# Mutating a minibinder against an alphaproteobacterial nucleotide-binding domain

The target was a nucleotide-binding domain-containing protein from Alphaproteobacteria, possibly a single domain of it.

Target sequence: MHQPTVLRSLHLQSPTWQNAEHVSRNVQVFAEYCSSQYSITRHRISSGEALPPRGGLWFDVRVNKFQTVPNDCYVRWRITNTGAVAMALNKGCGGFEKPIDAYRRWESLEYRGVHMAEAFIIRKADNRLVGFSDPFYVVIQ

The site centred on a strand surface bearing the target's Arg78, Thr82, Val114, Met116 and Tyr137, and extended to its N-terminal segment. An 80-residue minibinder met it mainly through strands.

Starting binder: MKTIQKEKAKSKGKTYNFVLDEITYKAKGKEQKVYILLVRQPKTGGRGPINLNNAKELKLDPKNKKDFKKLVKLVLKALN

Predicted complex (target, then binder):
Amino acid sequence: MHQPTVLRSLHLQSPTWQNAEHVSRNVQVFAEYCSSQYSITRHRISSGEALPPRGGLWFDVRVNKFQTVPNDCYVRWRITNTGAVAMALNKGCGGFEKPIDAYRRWESLEYRGVHMAEAFIIRKADNRLVGFSDPFYVVIQ
Amino acid sequence: MKTIQKEKAKSKGKTYNFVLDEITYKAKGKEQKVYILLVRQPKTGGRGPINLNNAKELKLDPKNKKDFKKLVKLVLKALN
Repeated sequence: MHQPTVLRSLHLQSPTWQNAEHVSRNVQVFAEYCSSQYSITRHRISSGEALPPRGGLWFDVRVNKFQTVPNDCYVRWRITNTGAVAMALNKGCGGFEKPIDAYRRWESLEYRGVHMAEAFIIRKADNRLVGFSDPFYVVIQ
Repeated sequence: MKTIQKEKAKSKGKTYNFVLDEITYKAKGKEQKVYILLVRQPKTGGRGPINLNNAKELKLDPKNKKDFKKLVKLVLKALN
């Protein structure tokens, strides 16, 4: 019996880390809309808020509600594009991406559909996952 | 956004959490709903989402509990 192709393509990327002894879920992603990557004007948006296919988002992350990520950890971002257009272009799962500025990551708003961002906090000393976020949903229409 | 279904399952010694999220937004003044299945290894954060609005060939209603369990089984089979 053949597997549906859409199910196979969404699960190709595995993490490069193992878990620490305790993995926190108290990790929060937030995002600000900007007309361009270097725009001074920023607008905080909510997860699931509908946005146009222009400009972009600066994603950032906090731990324990309001704290910055400790400097003995690094951050990886997973941006997953689930829309039909992105899937047709084979851009559905982007893997684990580095921050661009401190722990923050810029993503342009391009393909219509529902997308998501997830943050992963990894301890530098042993490359173990110490926390990760719920998804932040991005709706482009 | 709200979580409307959850399931935990094992395959080949690995534990997976399945979470179905419903995302509601407005387009052209009309309410739209999108269903995202999150497939996750709880210790590593591995695997990723499936947009079920793009998976209509499965002919399953993920809001129906029996169909959701069938969907979980299909995904576990695909992961292995």

All structures and effects described here came from structure prediction, and binding was never measured. Each mutant was compared with the parent, the best design up to that point.

## I36D+L58Y

The binder's strand residue Ile36 packed against the target's Val114 and Tyr137, and Leu58, in a loop, against target Pro4. The mutant was predicted to bind far worse and was discarded. It had no reliable placement, plausibly because a carboxylate is costly to bury against nonpolar side chains.

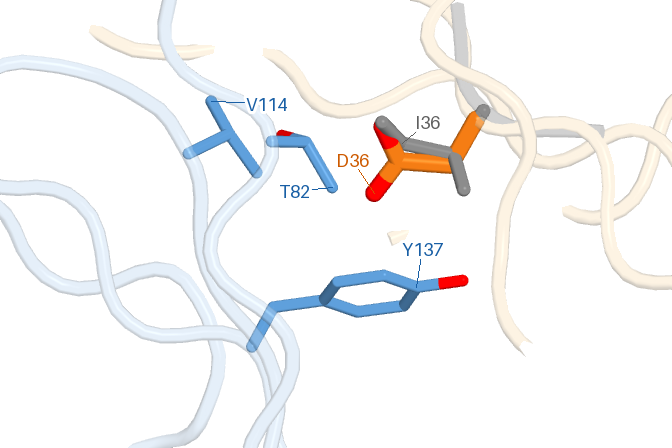
I36D, overlaid on the parent's pose beside Thr82, Val114 and Tyr137, with the old side chain gray, the new one orange and target residues blue. Here and below, any dashes link polar atoms that lie close in one sampled model; the text goes by what most predictions agree on, which may be fewer bonds.

## D21M+A27H+G45Y+I50F

Binder Asp21 hydrogen-bonded to target Tyr137, Ala27 grazed target Gln141, the Gly45 backbone bonded to target Arg78, and Ile50 lay against target Leu7 and Leu10. The predicted effect was strongly negative, and the parent stood. No dependable pose emerged; added bulk or the missing aspartate could have been responsible.

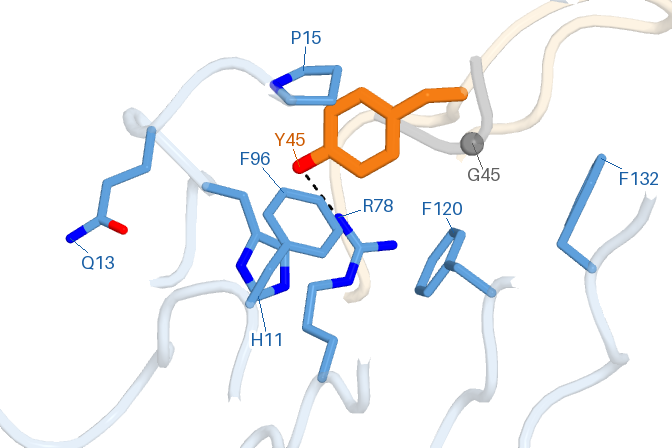
G45Y near target Gln13, Pro15 and Arg78.

## I23L+N51A+N64D+L74M

Binder Ile23 rested on target Tyr137, and Asn51 hydrogen-bonded to target Thr82. The binder's Asn64 had no lasting contact, and its Leu74 only brushed target Leu7. These mutations were expected to hurt and were dropped. Leu23 additionally reached target Val114, but Ala51 could not supply the hydrogen bond, a possible source of the loss.

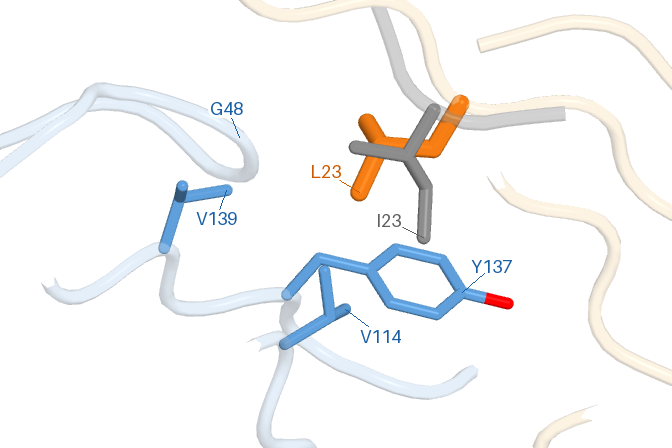
I23L beside target Val114 and Tyr137.

## Y25V+L38I+G48Q+N54S

Binder Tyr25 covered the target's Val139 and Gln141, and Leu38 its Met116 and Pro135. Gly48 skimmed target Leu10, while Asn54 bonded to the backbone of target Thr82. Predicted to bind better, this mutant became the parent. Gln48 packed on the target's Leu10 and Leu12, Ser54 met its Ala84, and binder Arg47 gained a backbone pairing with target Gln13. Fuller engagement of the target's N-terminal segment may have helped, as may the β-branched Val25 and Ile38, which suit strands.

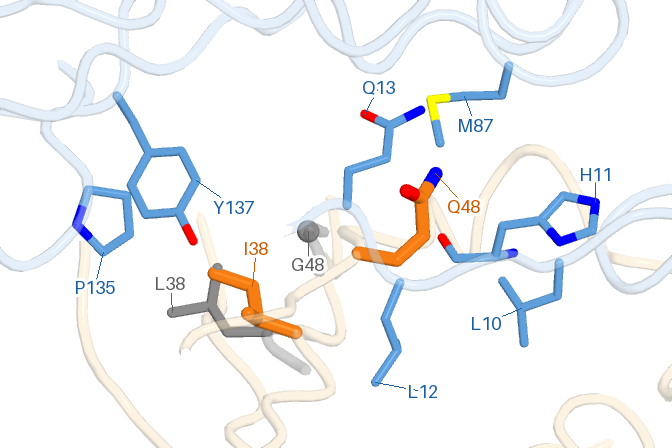
L38I and G48Q with target Leu10, Leu12 and Pro135.

## P49T+S54F

The binder's strand residue Pro49 sat on the target's Thr82 and Met116, and its loop residue Ser54 on target Ala84. The predicted effect was positive, and both mutations were retained. Thr49 hydrogen-bonded to the backbone of target Gly92, and Phe54 spread over the target's Gly83, Ala84 and Met87. Threonine offers a backbone NH and a hydroxyl that proline lacks, while phenylalanine buries more nonpolar surface; either could account for the gain.

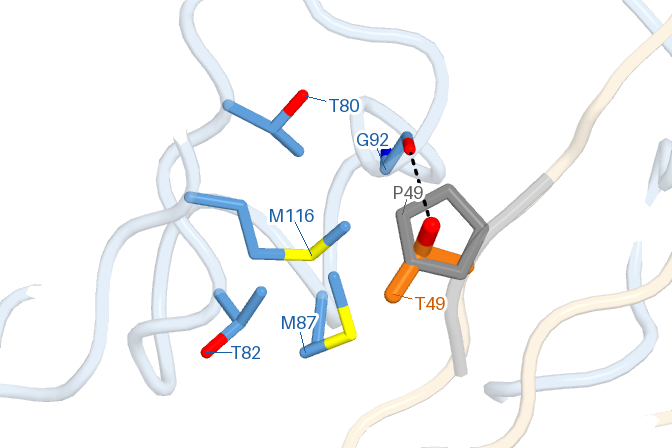
P49T among target Thr80, Thr82, Gly92 and Met116.

## K43H+G46T

Binder Lys43 bonded through its backbone to target Asn19, and Gly46 lay lightly along target residues Leu12 to Pro15. The pair was predicted to be highly deleterious and was rejected. His43 kept its bond and Thr46 packed on target Leu12, but binder Tyr16 and Gln41 lost that leucine and Arg47 lost its pairing with target Gln13. Threonine may have crowded a tight passage.

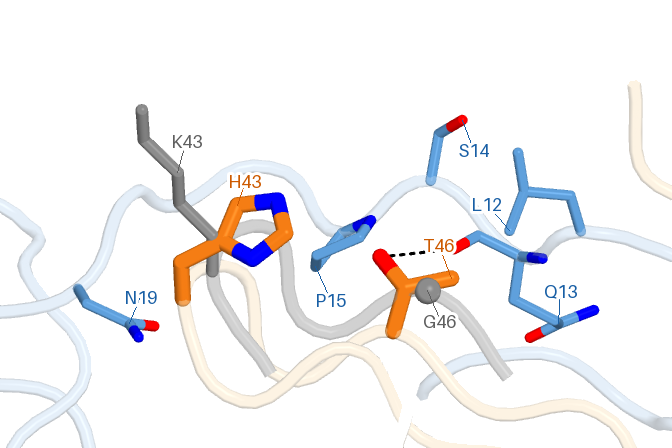
G46T and K43H near target Leu12 to Pro15 and Asn19.

## R47K+T49A

Binder Arg47 hydrogen-bonded to the target's Gln13, Thr80, Gly92 and Cys93 and formed a salt bridge with its Glu118; Thr49 also bonded to target Gly92. The mutant was expected to bind much worse and was set aside. Lys47 preserved the salt bridge and Ala49 still touched target Met116, but the other bonds disappeared, suggesting that charge and packing alone were insufficient.

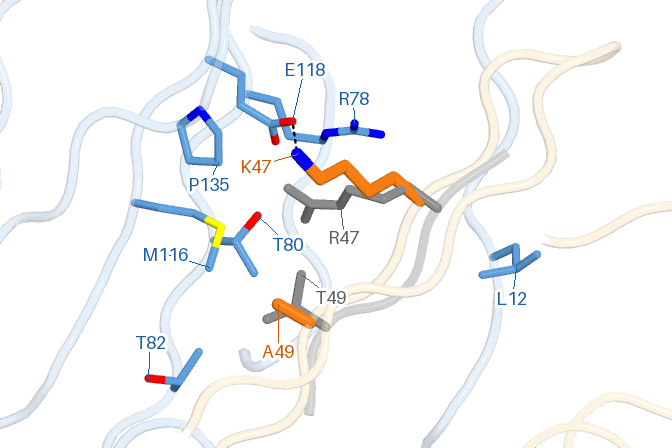
R47K and T49A with target Arg78, Thr80, Met116 and Glu118.

## M1G+I23K+A27V+L58V

Binder Met1 and Ile23 both packed on target Tyr137, Ala27 lay just within reach of target Gln141, and Leu58 met target Pro4. A large negative effect was predicted, so the parent remained. The mutant could not be positioned with confidence. Removing one nonpolar partner of the tyrosine and charging another probably weakened this patch.

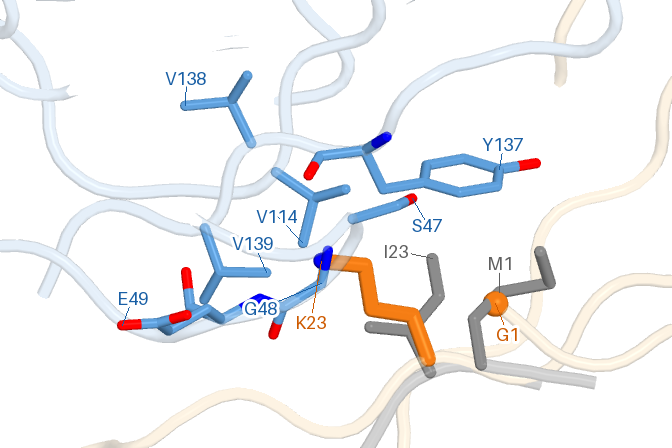
I23K and M1G, overlaid on the parent's pose, near target Val114, Tyr137 and Val139.

## R47K+Q48G+F54D+L79I

Binder Arg47 and Gln48 both bonded to the backbone of the target's Gly92 and Cys93. Phe54 covered the target's Gly83, Ala84 and Met87, and the helix residue Leu79 its Leu10 to Leu12. The combination was expected to hurt severely and was abandoned. Those backbone bonds vanished, Asp54 hardly reached the target, and Ile79 lost target His11. Polar and nonpolar losses presumably added up.

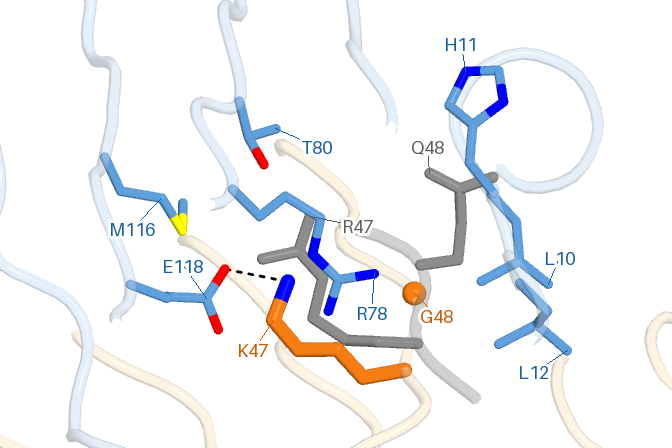
R47K and Q48G with target Leu10, Arg78 and Glu118.

## P42L+Q48A

Binder Pro42, in a loop, made a backbone bond to target Asn19, while Gln48 hydrogen-bonded to the target's His11, Asn90, Gly92 and Cys93. The mutations were predicted to be beneficial, giving a new parent. Leu42 added packing on target Glu21, and Ala48 made only glancing contacts. Nearby, binder Arg47 settled on target Phe120 and Thr49 bonded to target Arg78. The glutamine's bonds thus appeared dispensable, perhaps because a smaller residue let its neighbours seat better.

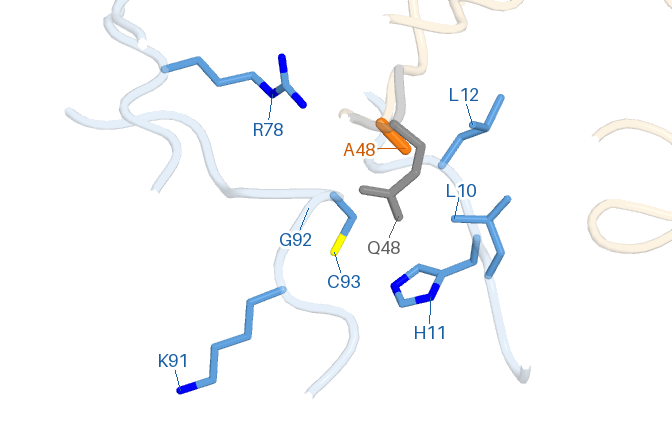
Q48A among target Leu10, His11, Gly92 and Cys93.

## N51L+L58M

Binder Asn51 bonded to both the backbone and side chain of target Thr82 and packed on target Met87; Leu58 touched target Pro4. This mutant was predicted to bind far worse and went no further. Met58 retained its contact, whereas Leu51 had no stable partner. Leucine resembles asparagine in size but lacks its amide, the likeliest explanation.

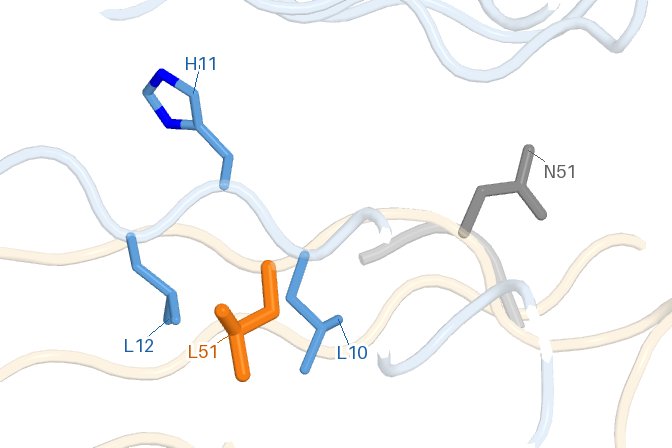
N51L, with the parent overlaid on the new pose, near target Leu10, His11 and Leu12.

## T24N+V25I+L42I+L58F

Binder Thr24 scarcely reached target Gly48, while Val25, Leu42 and Leu58 packed on the target's Val139, Glu21 and Pro4, respectively. The predicted effect was sharply negative, leaving the parent in place. Ile25 and Phe58 gained nonpolar contacts, but Ile42 lost target Glu21, and binder Thr49 lost bonds to the target's Arg78 and Gly92. The contacts did not single out a cause.

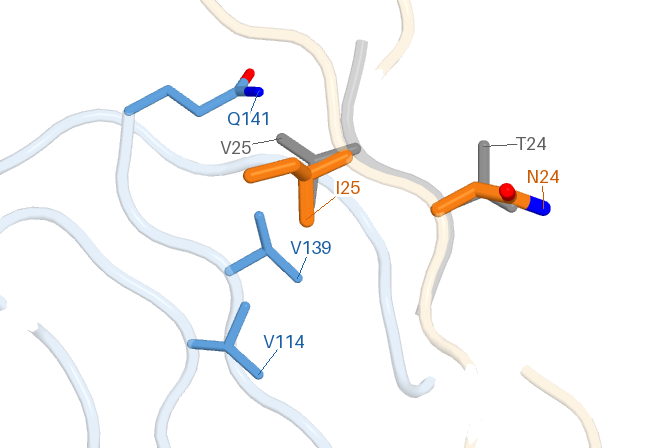
V25I and T24N near target Val114, Val139 and Gln141.

## V34A+R47K

Binder Val34 packed on target Val114, and Arg47 lay against the target's Arg78 and Phe120. Predicted to bind worse, the mutant was not kept. Ala34 nearly lost contact. Lys47 formed a salt bridge with target Glu118 but left Phe120 and brought its charge near Arg78. Arginine's flat guanidinium may pack better here, although the smaller residue at 34 could share the blame.

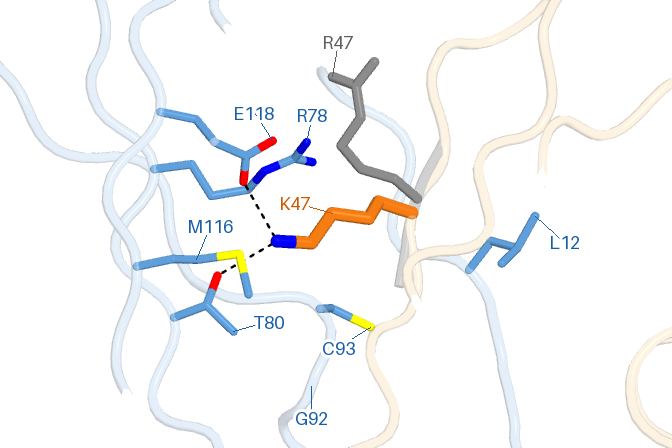
R47K with target Arg78, Thr80 and Glu118.

## N51L+A78R

Binder Asn51 held target Thr82, and the binder's helix residue Ala78 nestled against the target's Leu7 and Leu10. The pair was predicted to be strongly deleterious and was discarded. The pose shifted, and both new side chains packed on target Leu7. Losing the amide's bonds, or forcing a long charged residue against leucines, may have displaced the binder.

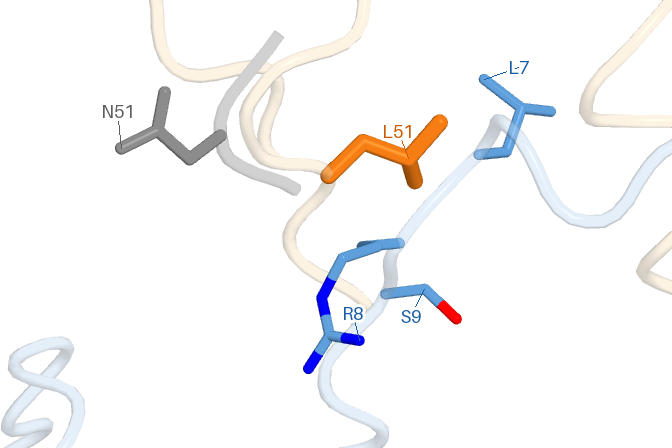
N51L, with the parent overlaid on the new pose, near target Leu7, Arg8 and Ser9.

## T49Y+L79Y

Binder Thr49 bonded to the target's Arg78 and Gly92, and Leu79 lay along its Leu10 to Leu12. The mutations were expected to hurt greatly and were rejected. Tyr49 exchanged those bonds for one to target Glu118, Tyr79 lost target His11, and binder Ile38 came off target Met116. The rings were probably too large for close packing.

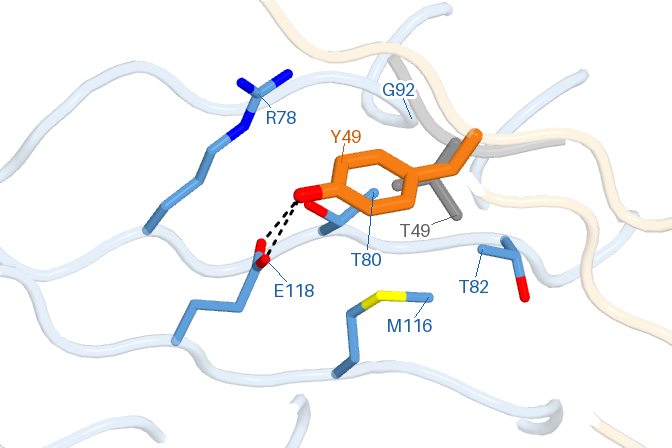
T49Y among target Arg78, Gly92, Met116 and Glu118.

## A27N+K43L+G45H+A48Y

Binder Ala27, Gly45 and Ala48 made light contacts, including with the target's Gln141, Pro15 and Leu10, respectively, and the Lys43 backbone bonded to target Asn19. Predicted binding was much worse, and the parent was retained. Tyr48 packed on the target's Leu10 and His11, but Leu43 lost its bond and binder Arg47 its pairing with target Gln13. Bulk at 45 and 48 may have pried the strand away.

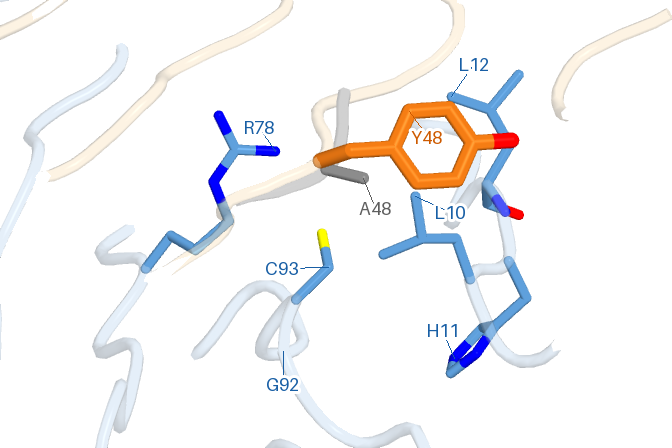
A48Y near target Leu10, His11, Gly92 and Cys93.

## What the predictions favored

The best design was the P42L+Q48A mutant, carrying Y25V+L38I+P42L+G48A+P49T+N54F relative to the start. It was predicted to bind far better than the starting binder, with a confidently modelled interface.

Final binder: MKTIQKEKAKSKGKTYNFVLDEITVKAKGKEQKVYILIVRQLKTGGRATINLNFAKELKLDPKNKKDFKKLVKLVLKALN

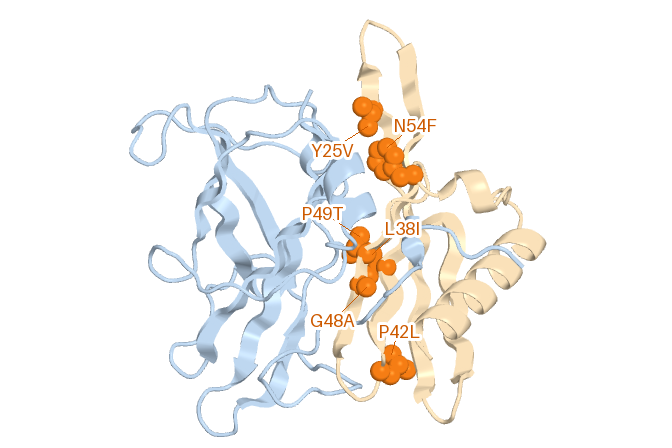
The final complex, with the target pale blue, the binder pale orange and side chains differing from the start as orange spheres.

Because mutations always came in groups, preferences at single positions remained inferences. Along the binder's fourth strand, the predictions favored arginine at 47 against the target's Arg78 and Phe120, threonine at 49 bonding to its Arg78 and Gly92, and asparagine at 51 bonding to its Thr82. Alanine sufficed at 48, although glutamine was also accommodated.

Around this polar core, they favored nonpolar side chains: binder Ile23, Val25, Val34, Ile36 and Ile38 over the target's Val114, Met116, Tyr137 and Val139; Phe54 over its Ala84 and Met87; and Ile50, Leu58, Ala78 and Leu79 along its N-terminal segment.

The changes to avoid, judging from the mutants predicted to bind worse, were charges at binder positions 23, 36, 54 and 78, lysine at 47, loss of the amide at 51, larger residues in place of Gly45 or Gly46, and tyrosine at 48 or 49.